# Mutating an antibody Fv against the toxin RelE

The target is RelE from Nocardiopsaceae, the mRNA-degrading endonuclease of a RelBE toxin-antitoxin system.

Target sequence: MTIRSVLWTPEAQAVAQKLPRNLRKQVRESLAALATGPIPPDNASPDMGVPDAYHVITSERTMIVGVYENEVRVWVIRVNT

Starting antibody Fv: VH: EVQLVQSGAEVKKPGASVKVSCKASGYTFTTYNIYWVRQAPGQGLEWIGEIYPKLGVANFNEKFKSRATLTVDTSTSTAYLELSSLRSEDTAVYYCARAGPISYWGQGTLVTVSS VL: DIQMTQSPSSLSASVGDRVTITCKASQNVYPFLAWFQQKPGKAPKGLIYSATSLESGVPSRFSGSGSGTDFTLTISSLQPEDFATYYCQQSLDYPYTFGQGTKVEIK

The predicted pose of the binder on its target:
């Protein structure tokens, strides 16, 4: 079993650090699932054009992530309003 | 072969609503987002929003959020855009498109709003 | 909103010319940048995805370059069928936005 490393853009990391506790928990759970889960990931949609990039969407927030063999890269986190 | 086929042209009066359909085929409908873009006559392209069919979750350009609704019917592989409180400036061709490295677009649906 | 500014708004060129269209984003959008071609009365057609990658079936005379905020679409040898309007689009953050378009006319 391979567990992928999680890497952050500085912009996404800054957003994550300021999230309310409940959203931080959601993000952590999503990333744990992405780090151990299949490619293509469950409950994620491919990006418009960037290969291996996916949108992980809930009613409360959207993440744009890259999912690679050994890495999950967090490009964007935004809170849905 | 991936195809997106849209409903036919509509003529509406100000204040009415329109619902445009986008039937997808040739791929697993629930896997990819559907985006909606419009183009007023002689103008550029404007993104309206997107919907993730697997979860039914939509995100909108704030400009349209109060008047636009995006839905899907997964049993028919069809996405819908409904735009309410129409104004003459909503006259445009409305396109659906599927996400992914290869872009697939519907043929467009002309919506004309005139008094 | 991320503003996308294309330059020029229109151009005229001869068959065989090298044509360059630029797109400037108000913030770093790399690699979430695409280029589209649109001919009158038709839906847009994707040319370039992920800033630099050519979509399948697109002629090799088209290329995309750039990163950060500055992006370029190049047509290395303009053909008569390349008469069209070209748009860049960012898909990094909502709302996704297009450049205003560049109309390419054949002299």
């Amino acid at each position: 079993m391979t567990i992928r490393s999680v890497l952050w853009t500085p912009e996404a990391q800054a957003v994550a650090q300021k999230l309310p506790r409940n959203l931080r928990k959601q993000v952590r759970e999503s990333l744990a699932a992405l780090a151990t889960g299949p490619i293509p990931p469950d409950n994620a949609s491919p990006d418009m054009g960037v290969p291996d990039a996916y949108h992980v969407i809930t009613s409360e927030r959207t993440m744009i992530v890259g999912v690679y063999e050994n890495e999950v890269r967090v490009w964007v986190i935004r809170v849905n309003t | 072969e991936v195809q997106l086929v849209q409903s036919g042209a509509e003529v509406k009066k100000p204040g009415a609503s329109v619902k445009v359909s986008c039937k997808a085929s040739g791929y697993t409908f629930t896997t990819y987002n559907i985006y909606w873009v419009r183009q007023a006559p002689g103008q550029g392209l404007e993104w309206i929003g997107e919907i993730y069919p697997k979860l039914g979750v939509a995100n909108f350009n704030e400009k349209f959020k109060s008047r636009a609704t995006l839905t899907v019917d997964t049993s028919t592989s069809t996405a819908y855009l409904e735009l309410s409180s129409l104004r003459s400036e909503d006259t445009a061709v409305y396109y659906c498109a599927r996400a992914g490295p290869i872009s697939y677009w519907g043929q467009g649906t002309l919506v004309t709003v005139s008094s | 909103d991320i503003q996308m500014t294309q330059s020029p708004s229109s151009l005229s060129a001869s068959v065989g010319d090298r044509v360059t269209i630029t797109c400037k984003a108000s913030q770093n959008v790399y690699p979430f940048l695409a280029w589209f071609q649109q001919k009158p009365g038709k839906a847009p057609k994707g040319l370039i995805y992920s800033a630099t990658s050519l979509e399948s079936g697109v002629p090799s005379r088209f290329s995309g370059s750039g990163s950060g905020t500055d992006f370029t679409l190049t047509i290395s040898s303009l053909q008569p069928e390349d008469f069209a309007t070209y748009y860049c689009q960012q898909s990094l953050d909502y709302p996704y936005t297009f450049g205003q378009g560049t109309k390419v006319e054949i002299k």

The site on RelE includes the stretch from Asn43 to Pro51, which runs through a short strand and into a loop. Strand residues such as His55, Ile57, Thr62, Ile64, Trp75, Val76 and Arg78 also contribute, as do loop residues Asn80 and Thr81.

Binder residues are marked HC for the heavy chain or LC for the light chain, numbered sequentially along each. Every structure and binding effect here is a computational prediction, with no experimental measurement behind it. Each design is built on the running best, initially the starting Fv, and compared with it.

## Design 1: HC N59M

HC Asn59 lies in CDR-H2. The starting Fv cannot be placed reliably on RelE, so its contacts are unknown. The predicted verdict on methionine is neutral for binding. The placement remains uncertain, and exchanging a polar amide for a flexible, nonpolar side chain brings no evident benefit. The mutation is not kept.

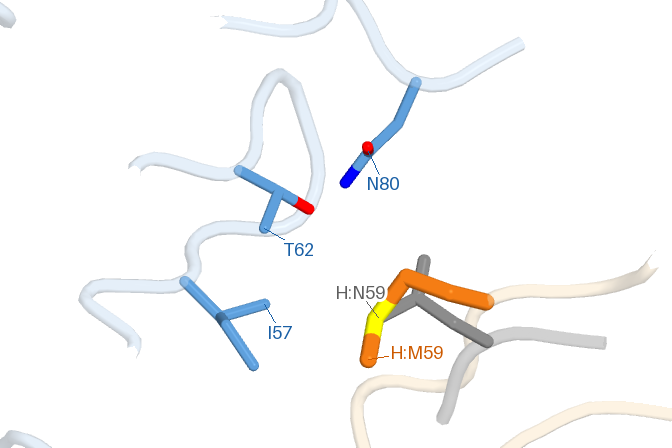
HC N59M, with the old side chain in gray, the new one in orange, and target Ile57, Thr62 and Asn80 in blue. Throughout, dashed lines are the polar contacts of just the one model drawn; the discussion ignores those that don't recur across predictions.

## Design 2: LC F32V

LC Phe32 is an aromatic residue in CDR-L1, with partners likewise unresolved. Given valine here, the binder is expected to bind RelE worse. This model yields no dependable contacts either, but a short, branched side chain may fail to reach a surface that the ring can cover.

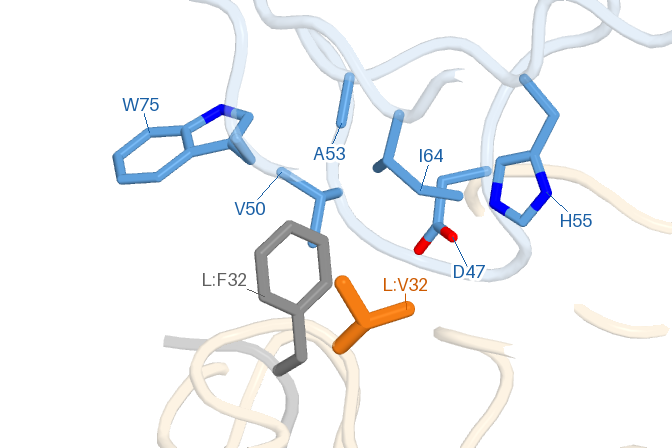
LC F32V with target Asp47, Val50, Ala53, His55, Ile64 and Trp75.

## Design 3: HC Y35F

This mutation removes the hydroxyl from HC Tyr35 in CDR-H1, whose contacts cannot be assigned. Predicted affinity comes out flat, and tyrosine stays. The complex is still poorly defined, though the result suggests that the hydroxyl contributes little.

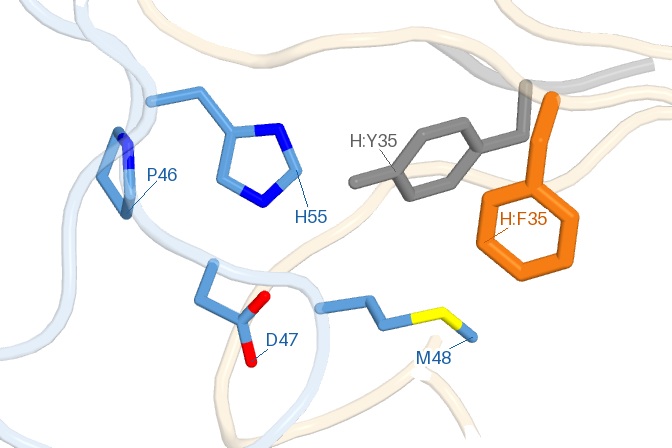
HC Y35F with target Pro46, Asp47, Met48 and His55.

## Design 4: HC Y35N

The same HC Tyr35 now becomes a small, polar asparagine. Against the running best, computed affinity is lower. There is no trustworthy structure to consult, but since phenylalanine is tolerated, the ring's bulk or hydrophobicity probably matters more than hydrogen bonding.

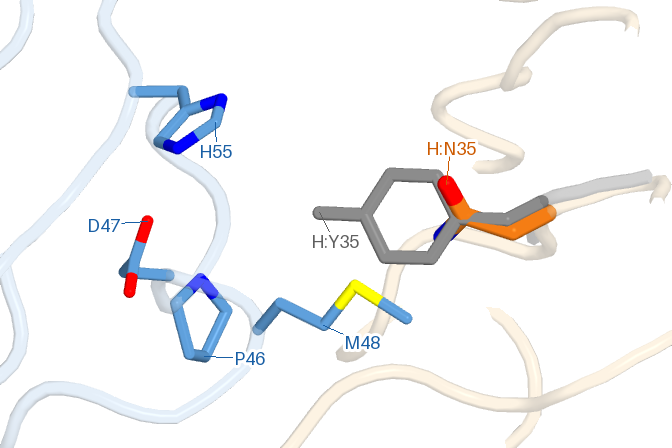
HC Y35N with target Pro46, Asp47, Met48 and His55.

## Design 5: LC Y94F

LC Tyr94, in CDR-L3, has no established partners in the starting Fv. With phenylalanine introduced, predicted affinity holds steady. The new ring rests against target Thr62 and Arg78, packing that should not require a hydroxyl. The starting Fv remains the running best.

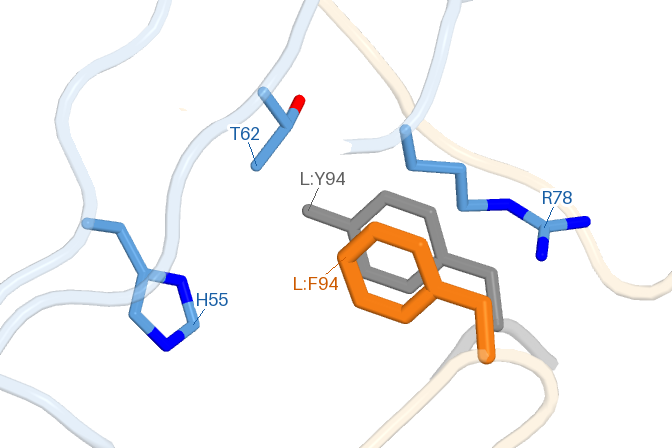
LC Y94F with target His55, Thr62 and Arg78.

## Design 6: HC I102L

HC Ile102 in CDR-H3, its contacts also unknown, becomes leucine, an isomer that branches farther from the backbone. In predicted binding, this variant is improved, and it becomes the running best.

The Fv can now be placed well enough to read its interface, yet HC Leu102 makes no consistent contact with RelE. The altered branching might help the loop settle, but direct contacts do not explain the gain.

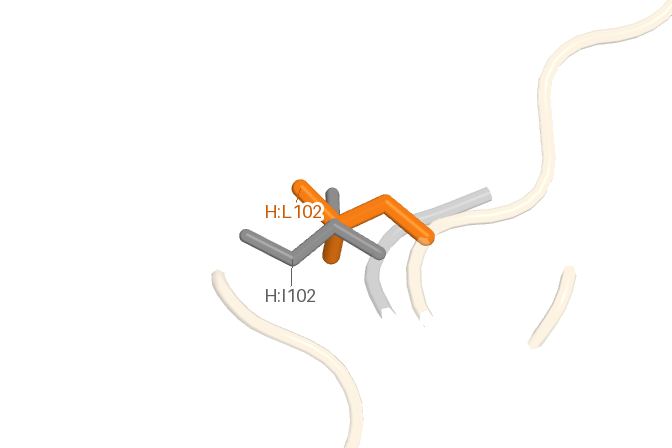
HC I102L, with no target residue near enough to draw.

## Design 7: HC I34M

Methionine replaces HC Ile34, a CDR-H1 residue with no lasting target contact. The computed verdict is neutral for binding. Methionine does not engage RelE either, so this position may simply accept either hydrophobic side chain. Isoleucine stays.

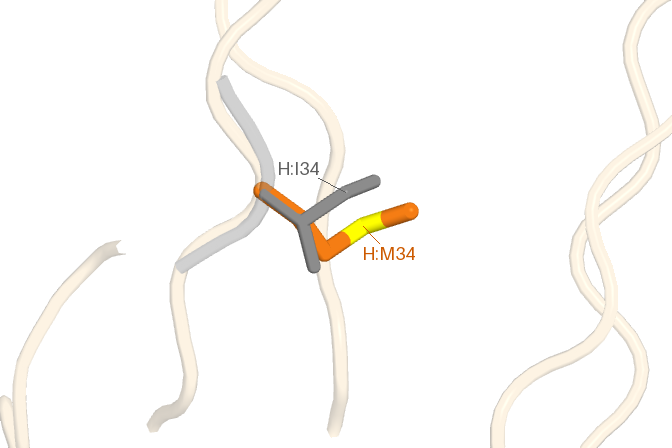
HC I34M, with no target residue within drawing range.

## Design 8: LC E55Q

LC Glu55 in CDR-L2 has no regular partner on RelE, and glutamine removes its charge while preserving its size. With this mutation, the binder is expected to bind about as well as before.

LC Gln55 also lacks a target partner. Elsewhere, LC Tyr94 gains a hydrogen bond to target Arg78, a reminder that a new bond in a model need not raise predicted affinity. The running best is unchanged.

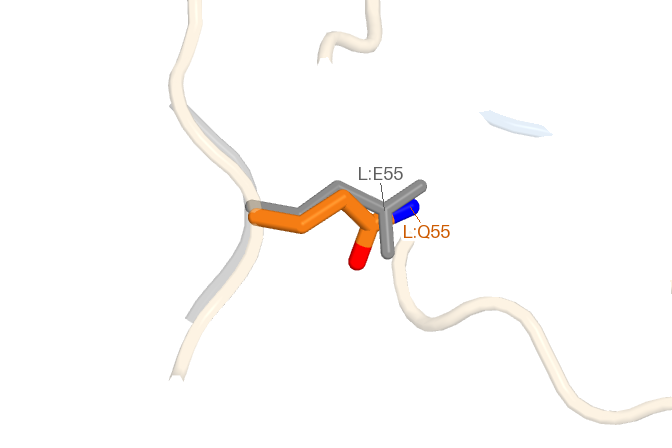
LC E55Q, with no target residue close enough to show.

## Design 9: LC Y49L

LC Tyr49 is a framework residue lying against target Gly49 and Pro51. With leucine in its place, predicted affinity registers as flat. Leucine keeps the contact with target Gly49 but loses Pro51, suggesting that the latter contact is dispensable in this background. Tyrosine is retained.

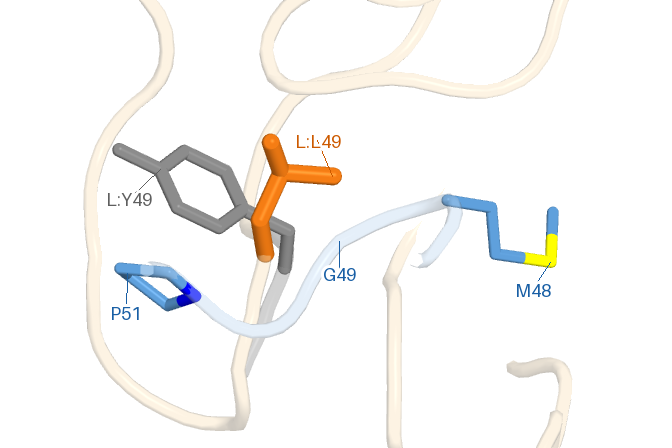
LC Y49L with target Met48, Gly49 and Pro51.

## Design 10: HC Y35F

HC Y35F returns, now on top of HC I102L, where the tyrosine packs against target Met48. Computed affinity is similar to that of the running best, so the mutation is not adopted. Phenylalanine preserves the contact, and LC Gln89 also meets target Met48. An aromatic ring suits methionine's nonpolar, polarizable side chain, apparently with or without a hydroxyl.

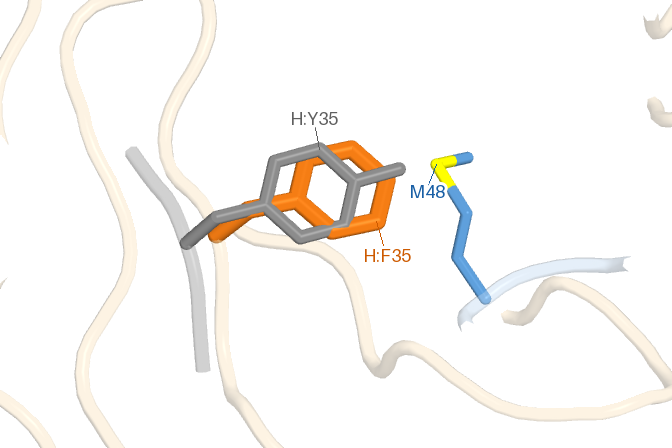
HC Y35F with target Met48.

## Design 11: LC Y30H and LC E55Q

LC Tyr30 in CDR-L1, which only grazes target Trp75, becomes histidine. At the same time LC Glu55, which has no persistent target contact, becomes glutamine. With both introduced, predicted affinity rises, and the pair joins HC I102L in the running best.

LC His30 still just brushes target Trp75, and LC Gln55 remains unengaged. HC Asn33 gains packing against target Ser45, while LC Ser91 loses its packing against target Met48. These shifts offer no clear explanation. LC E55Q alone is neutral, but LC Y30H is not tested alone, so the benefit could come from histidine or from the combination.

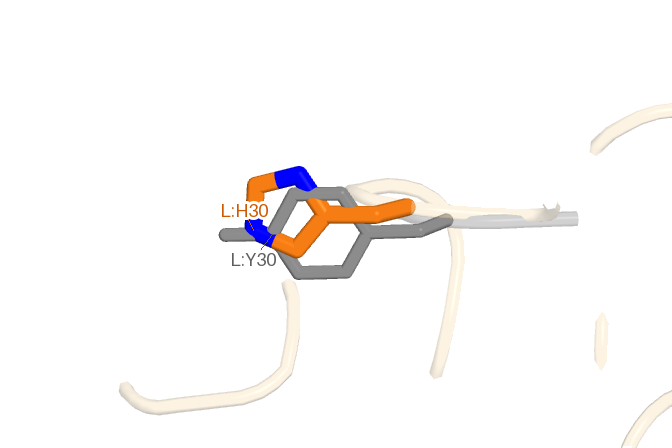
LC Y30H, with no target residue near enough to appear.

## Design 12: HC Y32G

HC Tyr32 in CDR-H1 sits against target Pro46, and glycine removes its side chain entirely. In modelled binding, the variant is impaired, and the Fv no longer has a reliable position on RelE. Aromatic rings pack well against proline, so losing that contact is a plausible cause, although glycine may also loosen the loop.

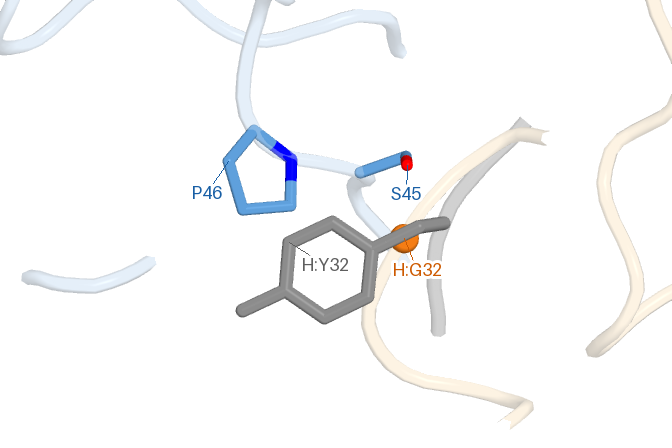
HC Y32G with target Ser45 and Pro46.

## Design 13: HC P101T

Threonine replaces HC Pro101 in CDR-H3, which makes only glancing contact with target Pro46, Asp47 and Met48. The predicted verdict is strongly stabilizing for binding, and the mutation is carried forward.

The backbones of HC Thr101 and HC Gly100 now hydrogen-bond to the backbone of target Met48, while HC Leu102 and LC Gln89 pack against the same residue. Proline has no backbone NH to donate, and its ring restricts the chain's shape. Replacing it probably lets CDR-H3 pair with the target loop. Because the new bonds use the backbone, they do not show that threonine specifically is required.

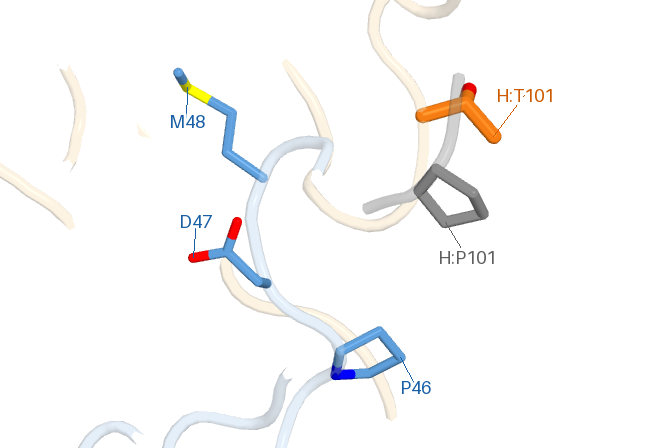
HC P101T with target Pro46, Asp47 and Met48.

## Design 14: HC Y52N

HC Tyr52 in CDR-H2 covers target Asn43, Ala44, Ser45 and Ile57, and hydrogen-bonds to the Ala44 backbone. Given asparagine instead, the binder is predicted to bind worse.

HC Asn52 hydrogen-bonds to target Ser45 and still touches Ile57. However, HC Asn33 loses its backbone hydrogen bond and packing with target Ser45, and HC Lys54 loses its bond to target Asn43. The new bond seemingly cannot replace the broad ring and the neighbouring contacts it supports.

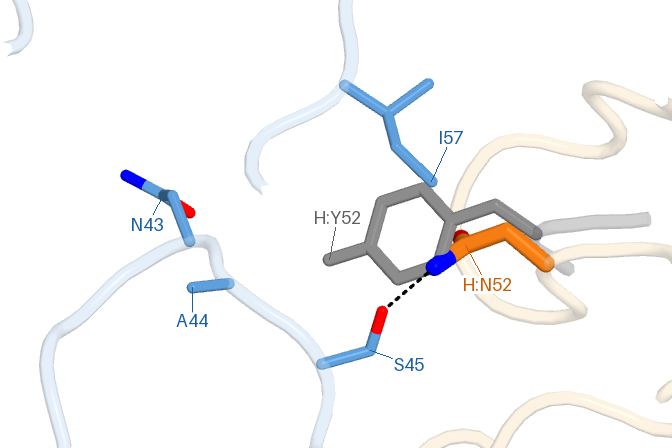
HC Y52N with target Asn43, Ala44, Ser45 and Ile57.

## Design 15: LC Y49F

LC Tyr49, still resting on target Gly49 and Pro51, loses its hydroxyl. Predicted affinity comes out down. Phenylalanine retains those contacts, while HC Asn33 trades packing for a hydrogen bond at target Ser45, and HC Leu55 loses contact with target Ile57.

The local contacts do not explain the decline. Leucine also lacks a hydroxyl and is tolerated in design 9, albeit in an earlier background, so the hydroxyl cannot simply be called essential.

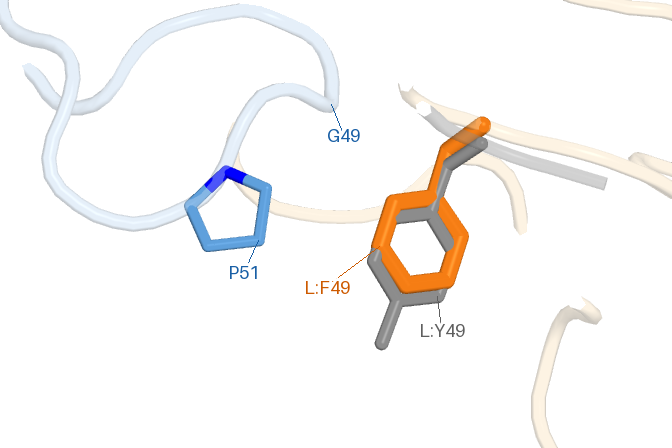
LC Y49F with target Gly49 and Pro51.

## Design 16: HC K54S

HC Lys54 in CDR-H2, which hydrogen-bonds to target Asn43, is shortened to serine. Relative to the running best, computed affinity is lower.

HC Ser54 makes no sustained target contact, probably for lack of reach. HC Tyr52 also loses its packing against target Asn43 and its bond to the Ala44 backbone, and HC Asn33 stops packing against target Ser45. Together with design 14, this suggests that these binder residues hold one another in place.

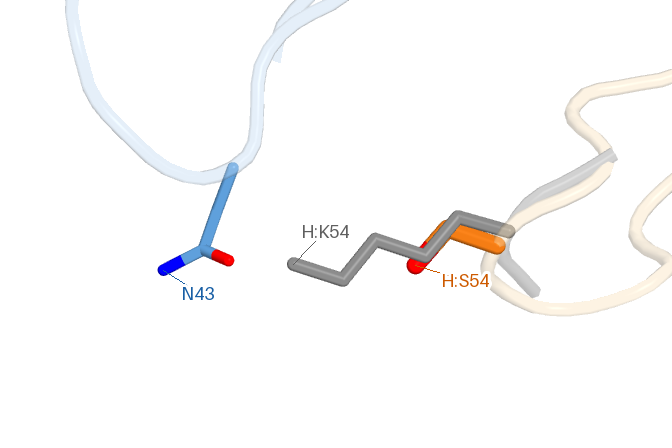
HC K54S with target Asn43.

## Design 17: HC Y52L

Leucine now replaces HC Tyr52, the ring spanning target Asn43 to Ser45 and Ile57. With it introduced, predicted affinity falls sharply, and no dependable binding arrangement emerges. Since both asparagine and leucine fall short, the position probably benefits from tyrosine's combination of a flat surface and a far-reaching polar group.

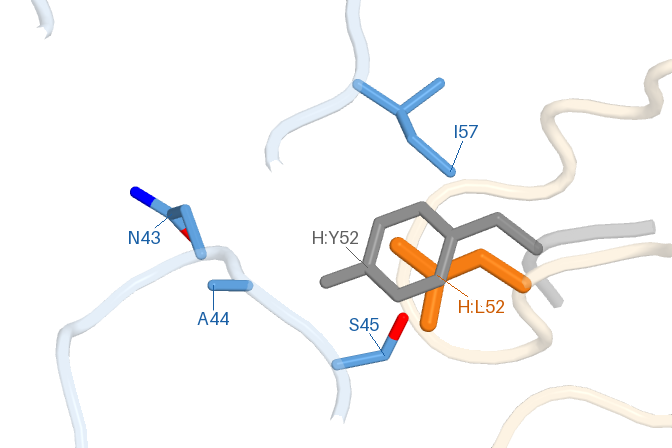
HC Y52L with target Asn43, Ala44, Ser45 and Ile57.

## The overall best design

Design 13 is the overall best, carrying HC P101T, HC I102L, LC Y30H and LC E55Q. It is predicted to bind far better than the starting Fv, with moderate confidence in its modelled interface.

Final sequence: VH: EVQLVQSGAEVKKPGASVKVSCKASGYTFTTYNIYWVRQAPGQGLEWIGEIYPKLGVANFNEKFKSRATLTVDTSTSTAYLELSSLRSEDTAVYYCARAGTLSYWGQGTLVTVSS VL: DIQMTQSPSSLSASVGDRVTITCKASQNVHPFLAWFQQKPGKAPKGLIYSATSLQSGVPSRFSGSGSGTDFTLTISSLQPEDFATYYCQQSLDYPYTFGQGTKVEIK

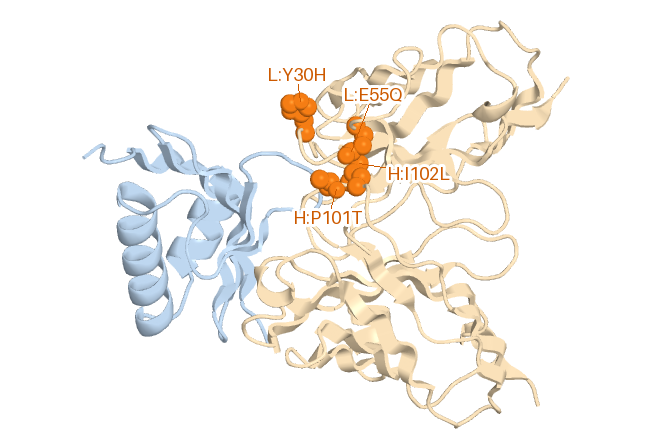
The whole final complex, with RelE in pale blue, the binder in pale orange, and side chains that differ from the start as orange spheres.

## What RelE wants from a binder

The predictions favor a CDR-H3 whose backbone pairs with target Asp47 and Met48, using HC Gly100 and HC Thr101. Around target Met48, they favor leucine at HC 102 and an aromatic ring at HC 35, with LC Gln89 alongside. Along target Asn43 to Pro46, they favor tyrosines at HC 32 and HC 52 and a long hydrogen-bond donor at HC 54. HC Asn33 adds bonds to target Ser45 and His55.

On the light chain, the models favor a large aromatic at LC 32, where phenylalanine meets target Asp47, Val50, Ala53, Ile64 and Trp75. They also favor keeping LC Tyr49 over target Gly49 and Pro51, and LC His30 together with LC Gln55.

Other modelled contacts have less support from mutations. HC Leu55 and HC Val57 cover target Ile57, while HC Asn59 and HC Lys65 hydrogen-bond to target Thr62 and Thr81, respectively. LC Pro31 meets target Trp75, and LC Leu92 meets Val76. Target Arg78 forms a salt bridge with LC Asp93 and lies against LC Tyr94.

The predictions argue against proline at HC 101, serine at HC 54, phenylalanine at LC 49, and smaller, nonaromatic replacements for the rings at LC 32, HC 32, HC 35 and especially HC 52.